Interviewer: The starting design is a nanobody against barrier-to-autointegration factor from bdelloid rotifers.

The target sequence: MSSTTSQKFRDFTSEPLKDKQLNEVPGLGPKLASNLEQSGITKAYELLGIYLTLLKNKEYFELWIRDNAGANRHQAKQCADSIDAFCSQFL

The starting nanobody: QVQLQESGGGLEQAGDSLRLSCAASGLDASNYHSGWFRQAPGKEREFVAYIAKYSGSTYYTNSVKGRFTISRDNAKNTVYLQMNSLKPEDTAVYYCARAEIIGPDLREEDFDYWGQGTQVTVSS

Structure prediction before any mutation:
């Protein structure tokens, strides 16, 4: 499962975020999405909000997603890379 | 309704060990990060130890690192603080706390639920 060359990554980083679900975020499969949903986080734009609150610090966001979603290092990196790339494209 | 109850506090001599317990009811412990804080007389409450709900990663304030160990038993809905090599400066009321979401700074404000505290007194 590649990180920056996957169709999921390309889709996520090439278009507006709108109301995308968590499972549309690279690195977030059904289990990780379910973990976040148990805490009331249901949309990709909420993860963007967290990233911005962390001042676009990828390392802090990776730690956040590992702690609060249960992501491993690879999944956290995929998620952080996609959110950061989205921000670079549209923000 | 969520309740957290600390136990195991008491009077100890410097160099001794003590184990605190924090039993929870009204929540599923697997859904919460756990932490311990303490408040010494005349001081602000300070962070002591933390364990992440999914990874089990632990973090400690510098003054207790290597001496204290946080652990948990999700089946018993209980979190522990093993306190070895106690020092008089460890004298405080110890509070356990739970958080659904935690930031990287482990801020007191991130914790949603708190116990009533248990006194630990360490004499020299």
């Amino acid at each position: 499962m590649s990180s920056t060359t996957s169709q999921k990554f390309r889709d996520f980083t090439s278009e507006p975020l709108k109301d995308k679900q968590l499972n549309e975020v690279p690195g977030l499969g059904p289990k990780l999405a379910s973990n976040l949903e148990q805490s009331g986080i249901t949309k990709a734009y909420e993860l963007l909000g967290i990233y911005l609150t962390l001042l676009k610090n990828k390392e802090y966001f990776e730690l956040w997603i590992r702690d609060n979603a249960g992501a491993n290092r690879h999944q956290a990196k995929q998620c952080a890379d996609s959110i950061d790339a989205f921000c670079s494209q549209f923000l | 309704q969520v309740q957290l109850q600390e136990s195991g506090g008491g009077l100890e001599q410097a160099g001794d060990s003590l184990r605190l317990s924090c039993a929870a009811s009204g929540l599923d412990a697997s859904n919460y990060h756990s932490g311990w804080f303490r408040q010494a007389p005349g001081k602000e409450r300070e962070f002591v130890a933390y364990i992440a709900k999914y990874s089990g990663s632990t973090y400690y304030t510098n003054s207790v690192k290597g001496r204290f160990t946080i652990s948990r038993d999700n089946a018993k809905n209980t979190v522990y603080l093993q306190m070895n090599s106690l020092k008089p400066e460890d004298t405080a009321v110890y509070y356990c706390a739970r958080a659904e979401i935690i930031g990287p700074d482990l801020r007191e404000e991130d914790f949603d639920y708190w116990g009533q505290g248990t006194q630990v007194t360490v004499s020299s």

Numbering runs sequentially along each chain, with no antibody scheme. How does the design sit?

Designer: All the structures and binding changes here are predictions, not measurements. The binder meets a largely helical surface. In CDR1, His33 rests against target Asp67 and hydrogen-bonds to Asn68. In CDR2, Lys53 hydrogen-bonds to target Ser39, while Tyr54 covers target Asn35, Asn68, Ala69 and Gly70. In CDR3, Ile101 lies against target Ser39, Ile41, Trp64 and Asn68, the Ile102 backbone bonds to Asn68, and Pro104 meets target Leu54 and Tyr60.

Interviewer: Does G103L, in CDR3, weaken or strengthen the grip on the target?

Designer: It strengthens the predicted grip greatly and becomes the baseline. Gly103 has no lasting contact, whereas leucine just reaches target Ile50 and Trp64, a hydrophobic patch suited to it. Binder His33 slips off target Asp67, but Ala52 and Tyr54 settle against it, and Tyr54 gains a hydrogen bond to target Asn35. With so light a direct contact, some benefit may come from a less flexible loop or this reseating.

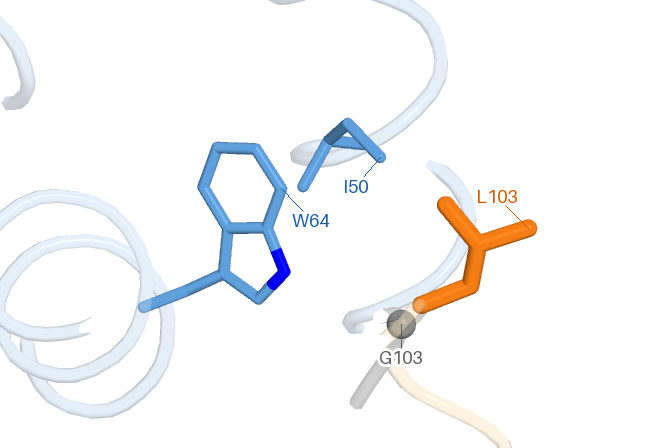
G103L near target Ile50 and Trp64, with the old binder laid onto the new pose, the old side chain gray, the new orange and target residues blue. These views use one predicted model apiece and draw its polar contacts as dashes; the discussion ignores those that don't recur across predictions.

Interviewer: Evaluate S30G/E100L/I102V/L103F: better binder, worse or equivalent?

Designer: A worse binder, as modelled. Phe103 sits more fully against target Ile50 and Trp64, and Val102 keeps its backbone bonds, but Leu100 loses the backbone bond to target Ser39. Position 30 stays clear of the target. Binder Tyr59, Ile101 and Pro104 each lose some packing, so the bulkier ring may displace its neighbours, though no substitution is isolated.

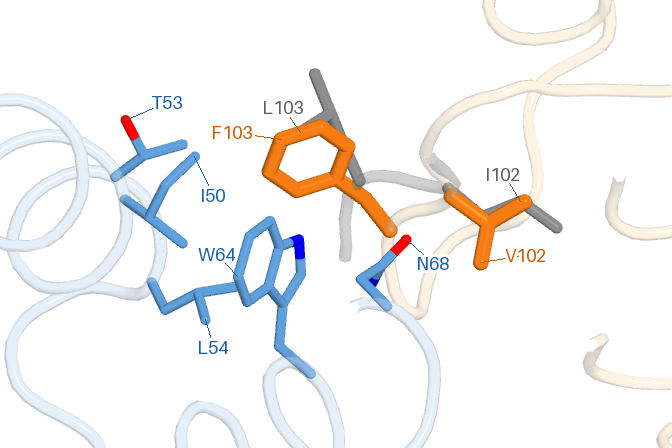
L103F and I102V near target Ile50, Trp64 and Asn68, with the old binder laid onto the new pose.

Interviewer: Say whether H33G/Y54K/S55T/P104Y raises binding.

Designer: It doesn't; predicted binding falls sharply, and no reliable pose emerges. In the baseline, binder His33, Tyr54 and Ser55 hydrogen-bond to target Asn68, Asn35 and Asp67 respectively, while Pro104 nestles against target Ile50, Thr53, Leu54 and Trp64. Changing all these supports at once is probably too much.

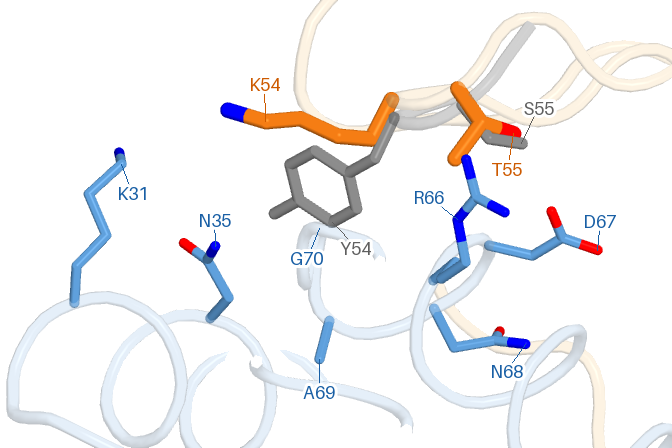
Y54K and S55T laid onto the earlier design's pose, near target Asn35, Asp67 and Asn68.

Interviewer: Does H33N, in CDR1, loosen or tighten the grip?

Designer: It loosens it, by prediction. Asparagine keeps the hydrogen bond to target Asn68 but lacks the packing that histidine's ring supplies. Binder Leu103 moves closer to target Ile50, yet Glu100 loses its backbone bond to Ser39, and Pro104 leaves target Ile50 and Thr53.

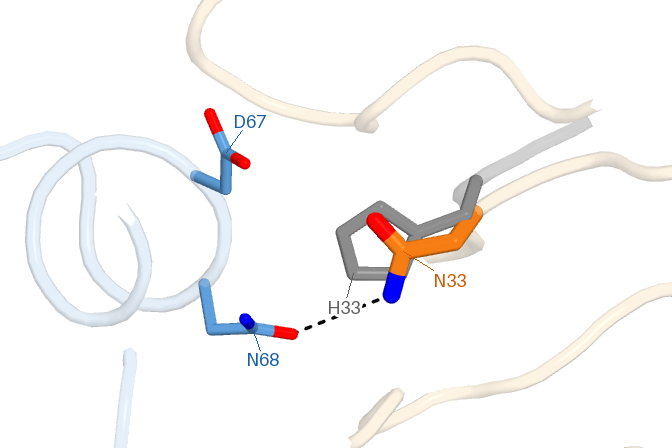
H33N beside target Asp67 and Asn68.

Interviewer: How does E100L/I101L rate as a binder?

Designer: Better, in the prediction, so both CDR3 substitutions join the baseline. The contacts don't explain it: Leu100 keeps the backbone bond to target Ser39, and Leu101 meets the same Ser39, Ile41, Trp64 and Asn68. Removing a charge at the interface or reshaping a hydrophobic side chain could help, but neither can be credited separately.

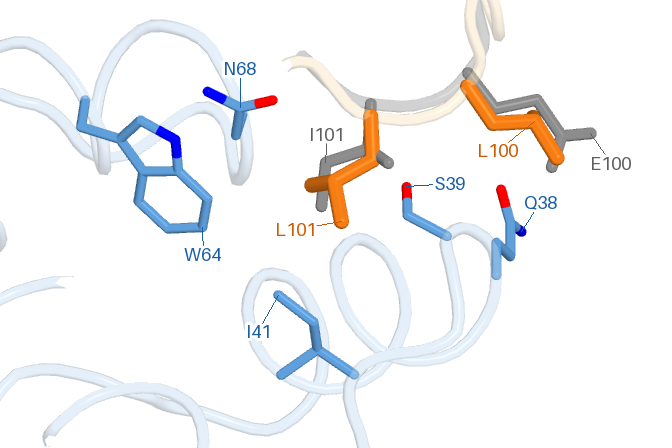
E100L and I101L near target Ser39, Ile41, Trp64 and Asn68.

Interviewer: On this baseline, does H33N raise binding?

Designer: It doesn't; it lowers predicted binding. His33 both presses on target Asn68 and hydrogen-bonds to it, whereas Asn33 now only grazes Asp67 and Asn68. In this setting, the smaller amide seems a poor stand-in for the ring.

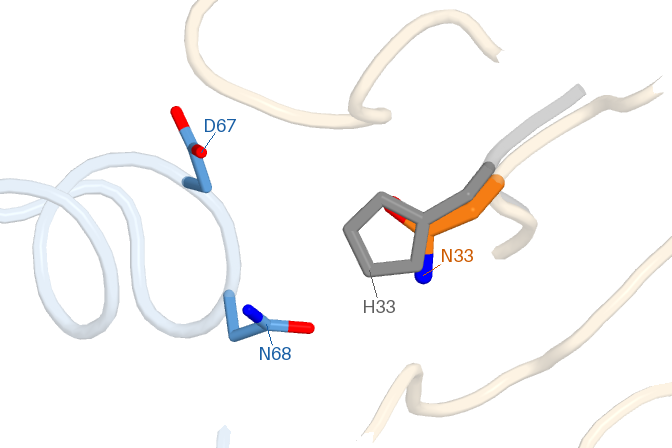
H33N near target Asp67 and Asn68.

Interviewer: What does K53H/Y54H/L101T/P104V do to the grip?

Designer: It weakens the computed grip greatly, leaving no trustworthy pose. The variant replaces the lysine bonded to target Ser39, the tyrosine bonded to Asn35, and hydrophobic residues lying against Trp64. Threonine is smaller and more polar than leucine, and valine lacks proline's backbone constraint, so both CDR2 and CDR3 may suffer.

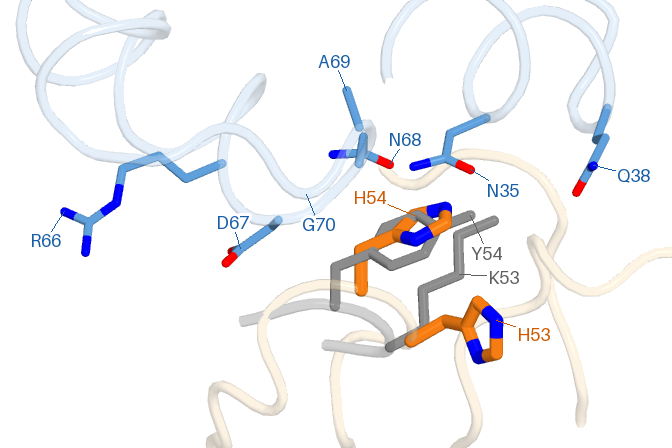
K53H and Y54H near target Asn35, Gln38 and Asn68.

Interviewer: Evaluate D28T/S30G/L100V/I102V.

Designer: A much worse binder, as predicted. Binder positions 28 and 30 make no stable contact before or after. Val100 trades the backbone bond to target Ser39 for packing, and Val102 keeps its backbone bonds to Trp64 and Asn68. Such modest differences hardly account for the drop.

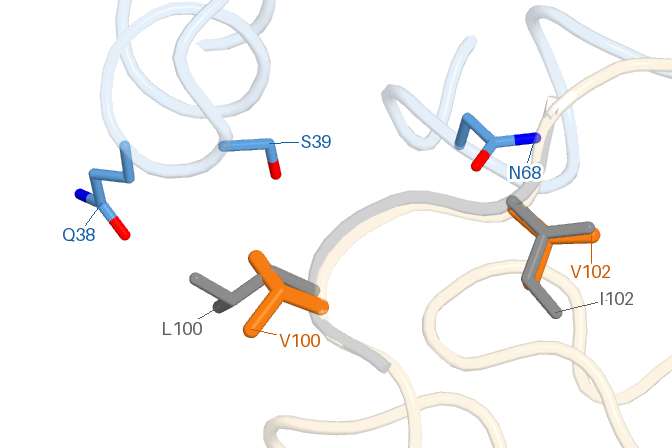
L100V and I102V near target Gln38, Ser39 and Asn68.

Interviewer: Say whether N31G/S57R/Y59F/L101D improves binding.

Designer: It doesn't; modelled binding is far lower. Arg57 gains a salt bridge to target Asp67 and lies against Leu63. However, Phe59 lacks the hydroxyl that bonded to Asp67, Gly31 loses a faint touch on target Gln38, and Asp101 only skims the pocket leucine occupied. Binder Tyr54 also loses its bond to Asn35. A carboxylate beside target Ile41 and Trp64 is plausibly costly, and the salt bridge doesn't rescue the combination.

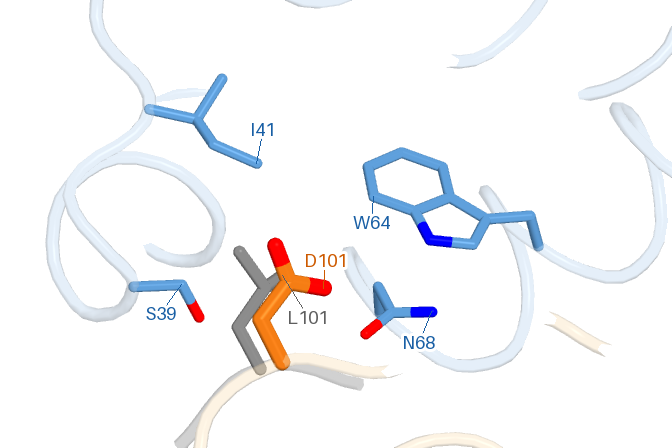
L101D near target Ser39, Ile41, Trp64 and Asn68.

Interviewer: Does D28T/I102V weaken or strengthen the hold?

Designer: It weakens the predicted hold greatly. Thr28, like the aspartate, stays off the target, and Val102 preserves the backbone bonds to target Trp64 and Asn68. Only binder Pro104's packing on Trp64 disappears, which leaves so large a fall mostly unexplained.

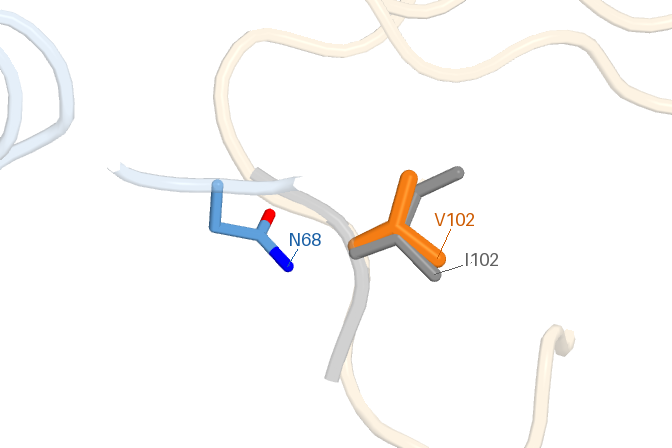
I102V beside target Asn68.

Interviewer: Is Y54D/Y59V/L100F/I102L better, worse or equivalent?

Designer: Far worse in the modelling, with no dependable pose. Positions 100 and 102 had bonded through their backbones, but both tyrosines had used their side chains against target Asp67. Removing those rings and putting an aspartate near that acidic residue is a plausible cause, though unproven.

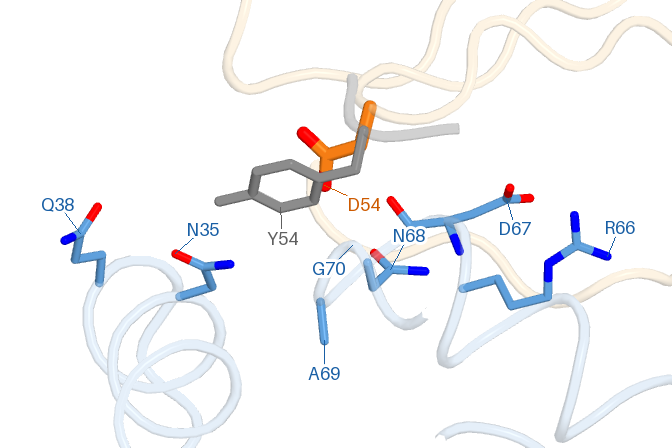
Y54D near target Asn35, Asp67 and Asn68.

Interviewer: Does S57K, in CDR2, raise binding?

Designer: It doesn't; the prediction is weaker binding. Ser57 lightly touches target Asp67, while lysine lies along target Leu63 and makes no salt bridge. It may pay for bringing a charge to the interface without a partner.

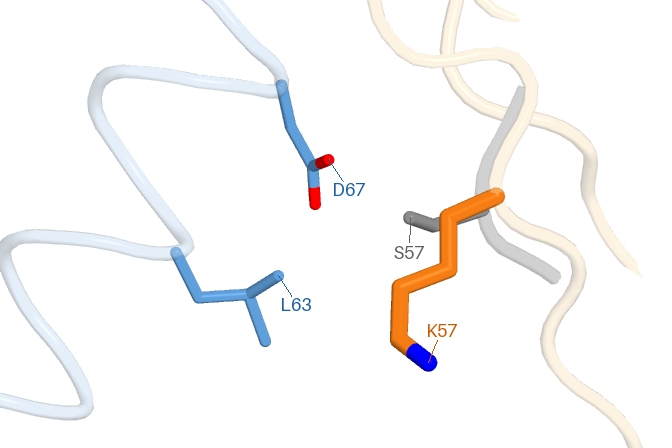
S57K near target Leu63 and Asp67.

Interviewer: And the grip with Y54L/S55G/Y59F/L101Y?

Designer: It is predicted to be much weaker, and the pose becomes uncertain. The CDR2 substitutions remove the hydroxyls from side chains that hydrogen-bond to target Asn35 and Asp67. Tyr101 also brings a large ring to leucine's place beside target Ile41 and Trp64. Lost polar contacts and crowding could both contribute.

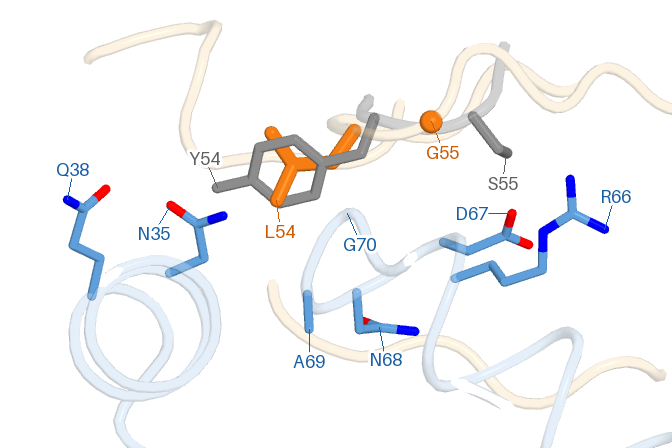
Y54L and S55G near target Asn35, Asp67 and Asn68.

Interviewer: Evaluate Y50T/Y54H/S55G/Y59L.

Designer: A far worse binder, as computed. His54 covers the same target residues as tyrosine but misses the hydrogen bond to Asn35. Binder positions 50, 55 and 59 all let go of target Asp67, and Leu100 and Pro104 lose contacts too. Binder His33 and Lys53 gain some packing, but that apparently cannot replace the CDR2 hydrogen bonds.

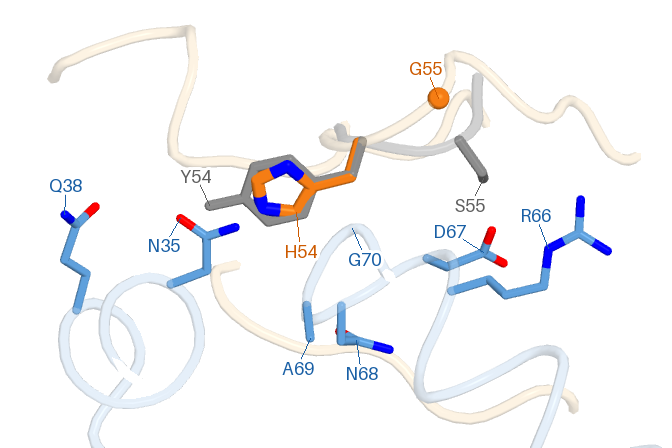
Y54H and S55G near target Asn35, Asp67 and Asn68.

Interviewer: Say whether D110Q, in CDR3, raises binding.

Designer: It doesn't; predicted binding is essentially flat, and the baseline stands. Neither aspartate nor glutamine engages the target here, so this charge seems to matter little.

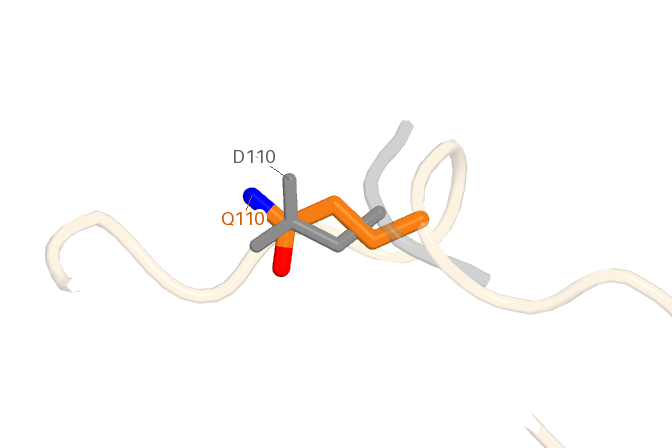
D110Q, with no target residue close enough to be drawn.

Interviewer: Does N31R/H33N/I102V/L106Y weaken or strengthen the grip?

Designer: It strengthens the predicted grip and becomes the baseline. Asn31 only brushes target Gln38, whereas the longer Arg31 hydrogen-bonds to its backbone. Asn33 and the Val102 backbone still bond to target Asn68, although the backbone bond to Trp64 goes, and position 106 stays out of contact. Binder Lys53, Leu100 and Leu103 gain packing; Ser55 and Leu101 lose some, and Leu100 loses its backbone bond. Arg31 is a tempting explanation, but it isn't isolated. H33N and I102V appeared earlier only in weaker variants, so their effects may depend on context or be outweighed here.

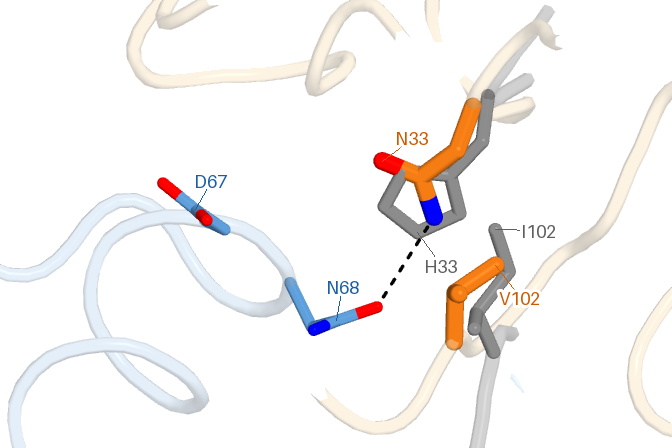
H33N and I102V near target Asp67 and Asn68.

Interviewer: Which design is best overall?

Designer: That one, which carries N31R/H33N/E100L/I101L/I102V/G103L/L106Y. It is predicted to bind far better than the start, with moderate confidence in the interface.

Its sequence: QVQLQESGGGLEQAGDSLRLSCAASGLDASRYNSGWFRQAPGKEREFVAYIAKYSGSTYYTNSVKGRFTISRDNAKNTVYLQMNSLKPEDTAVYYCARALLVLPDYREEDFDYWGQGTQVTVSS

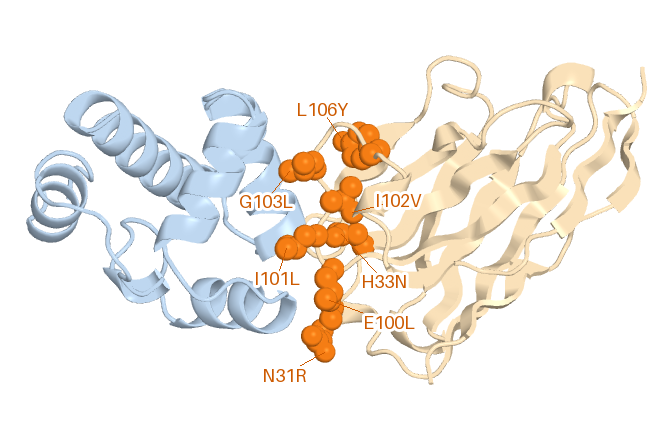
The whole final complex, target pale blue and binder pale orange, with side chains that differ from the start as orange spheres.

Interviewer: What does this target want from a binder?

Designer: The predictions favor hydrophobic CDR3 packing beside a polar network. In CDR3, that means leucine at 103 against target Ile50 and Leu54, proline at 104 against Leu54 and Tyr60, and leucines at 100 and 101 around Ser39, with 101 reaching Ile41. The backbone at 102 bonds to target Asn68.

In CDR2, they favor keeping Tyr54 for its broad ring and bond to target Asn35, Ser55 and Tyr59 for hydroxyls facing Asp67, and Lys53 for Ser39, although these are only ever changed in groups. In CDR1, position 33 suits a hydrogen-bonding partner for target Asn68, with histidine preferred in single substitutions, and arginine at 31 can reach the Gln38 backbone.

They disfavor lysine at 57, and combinations that strip the CDR2 hydroxyls, put polar or bulky residues at 101, replace Pro104 or include D28T.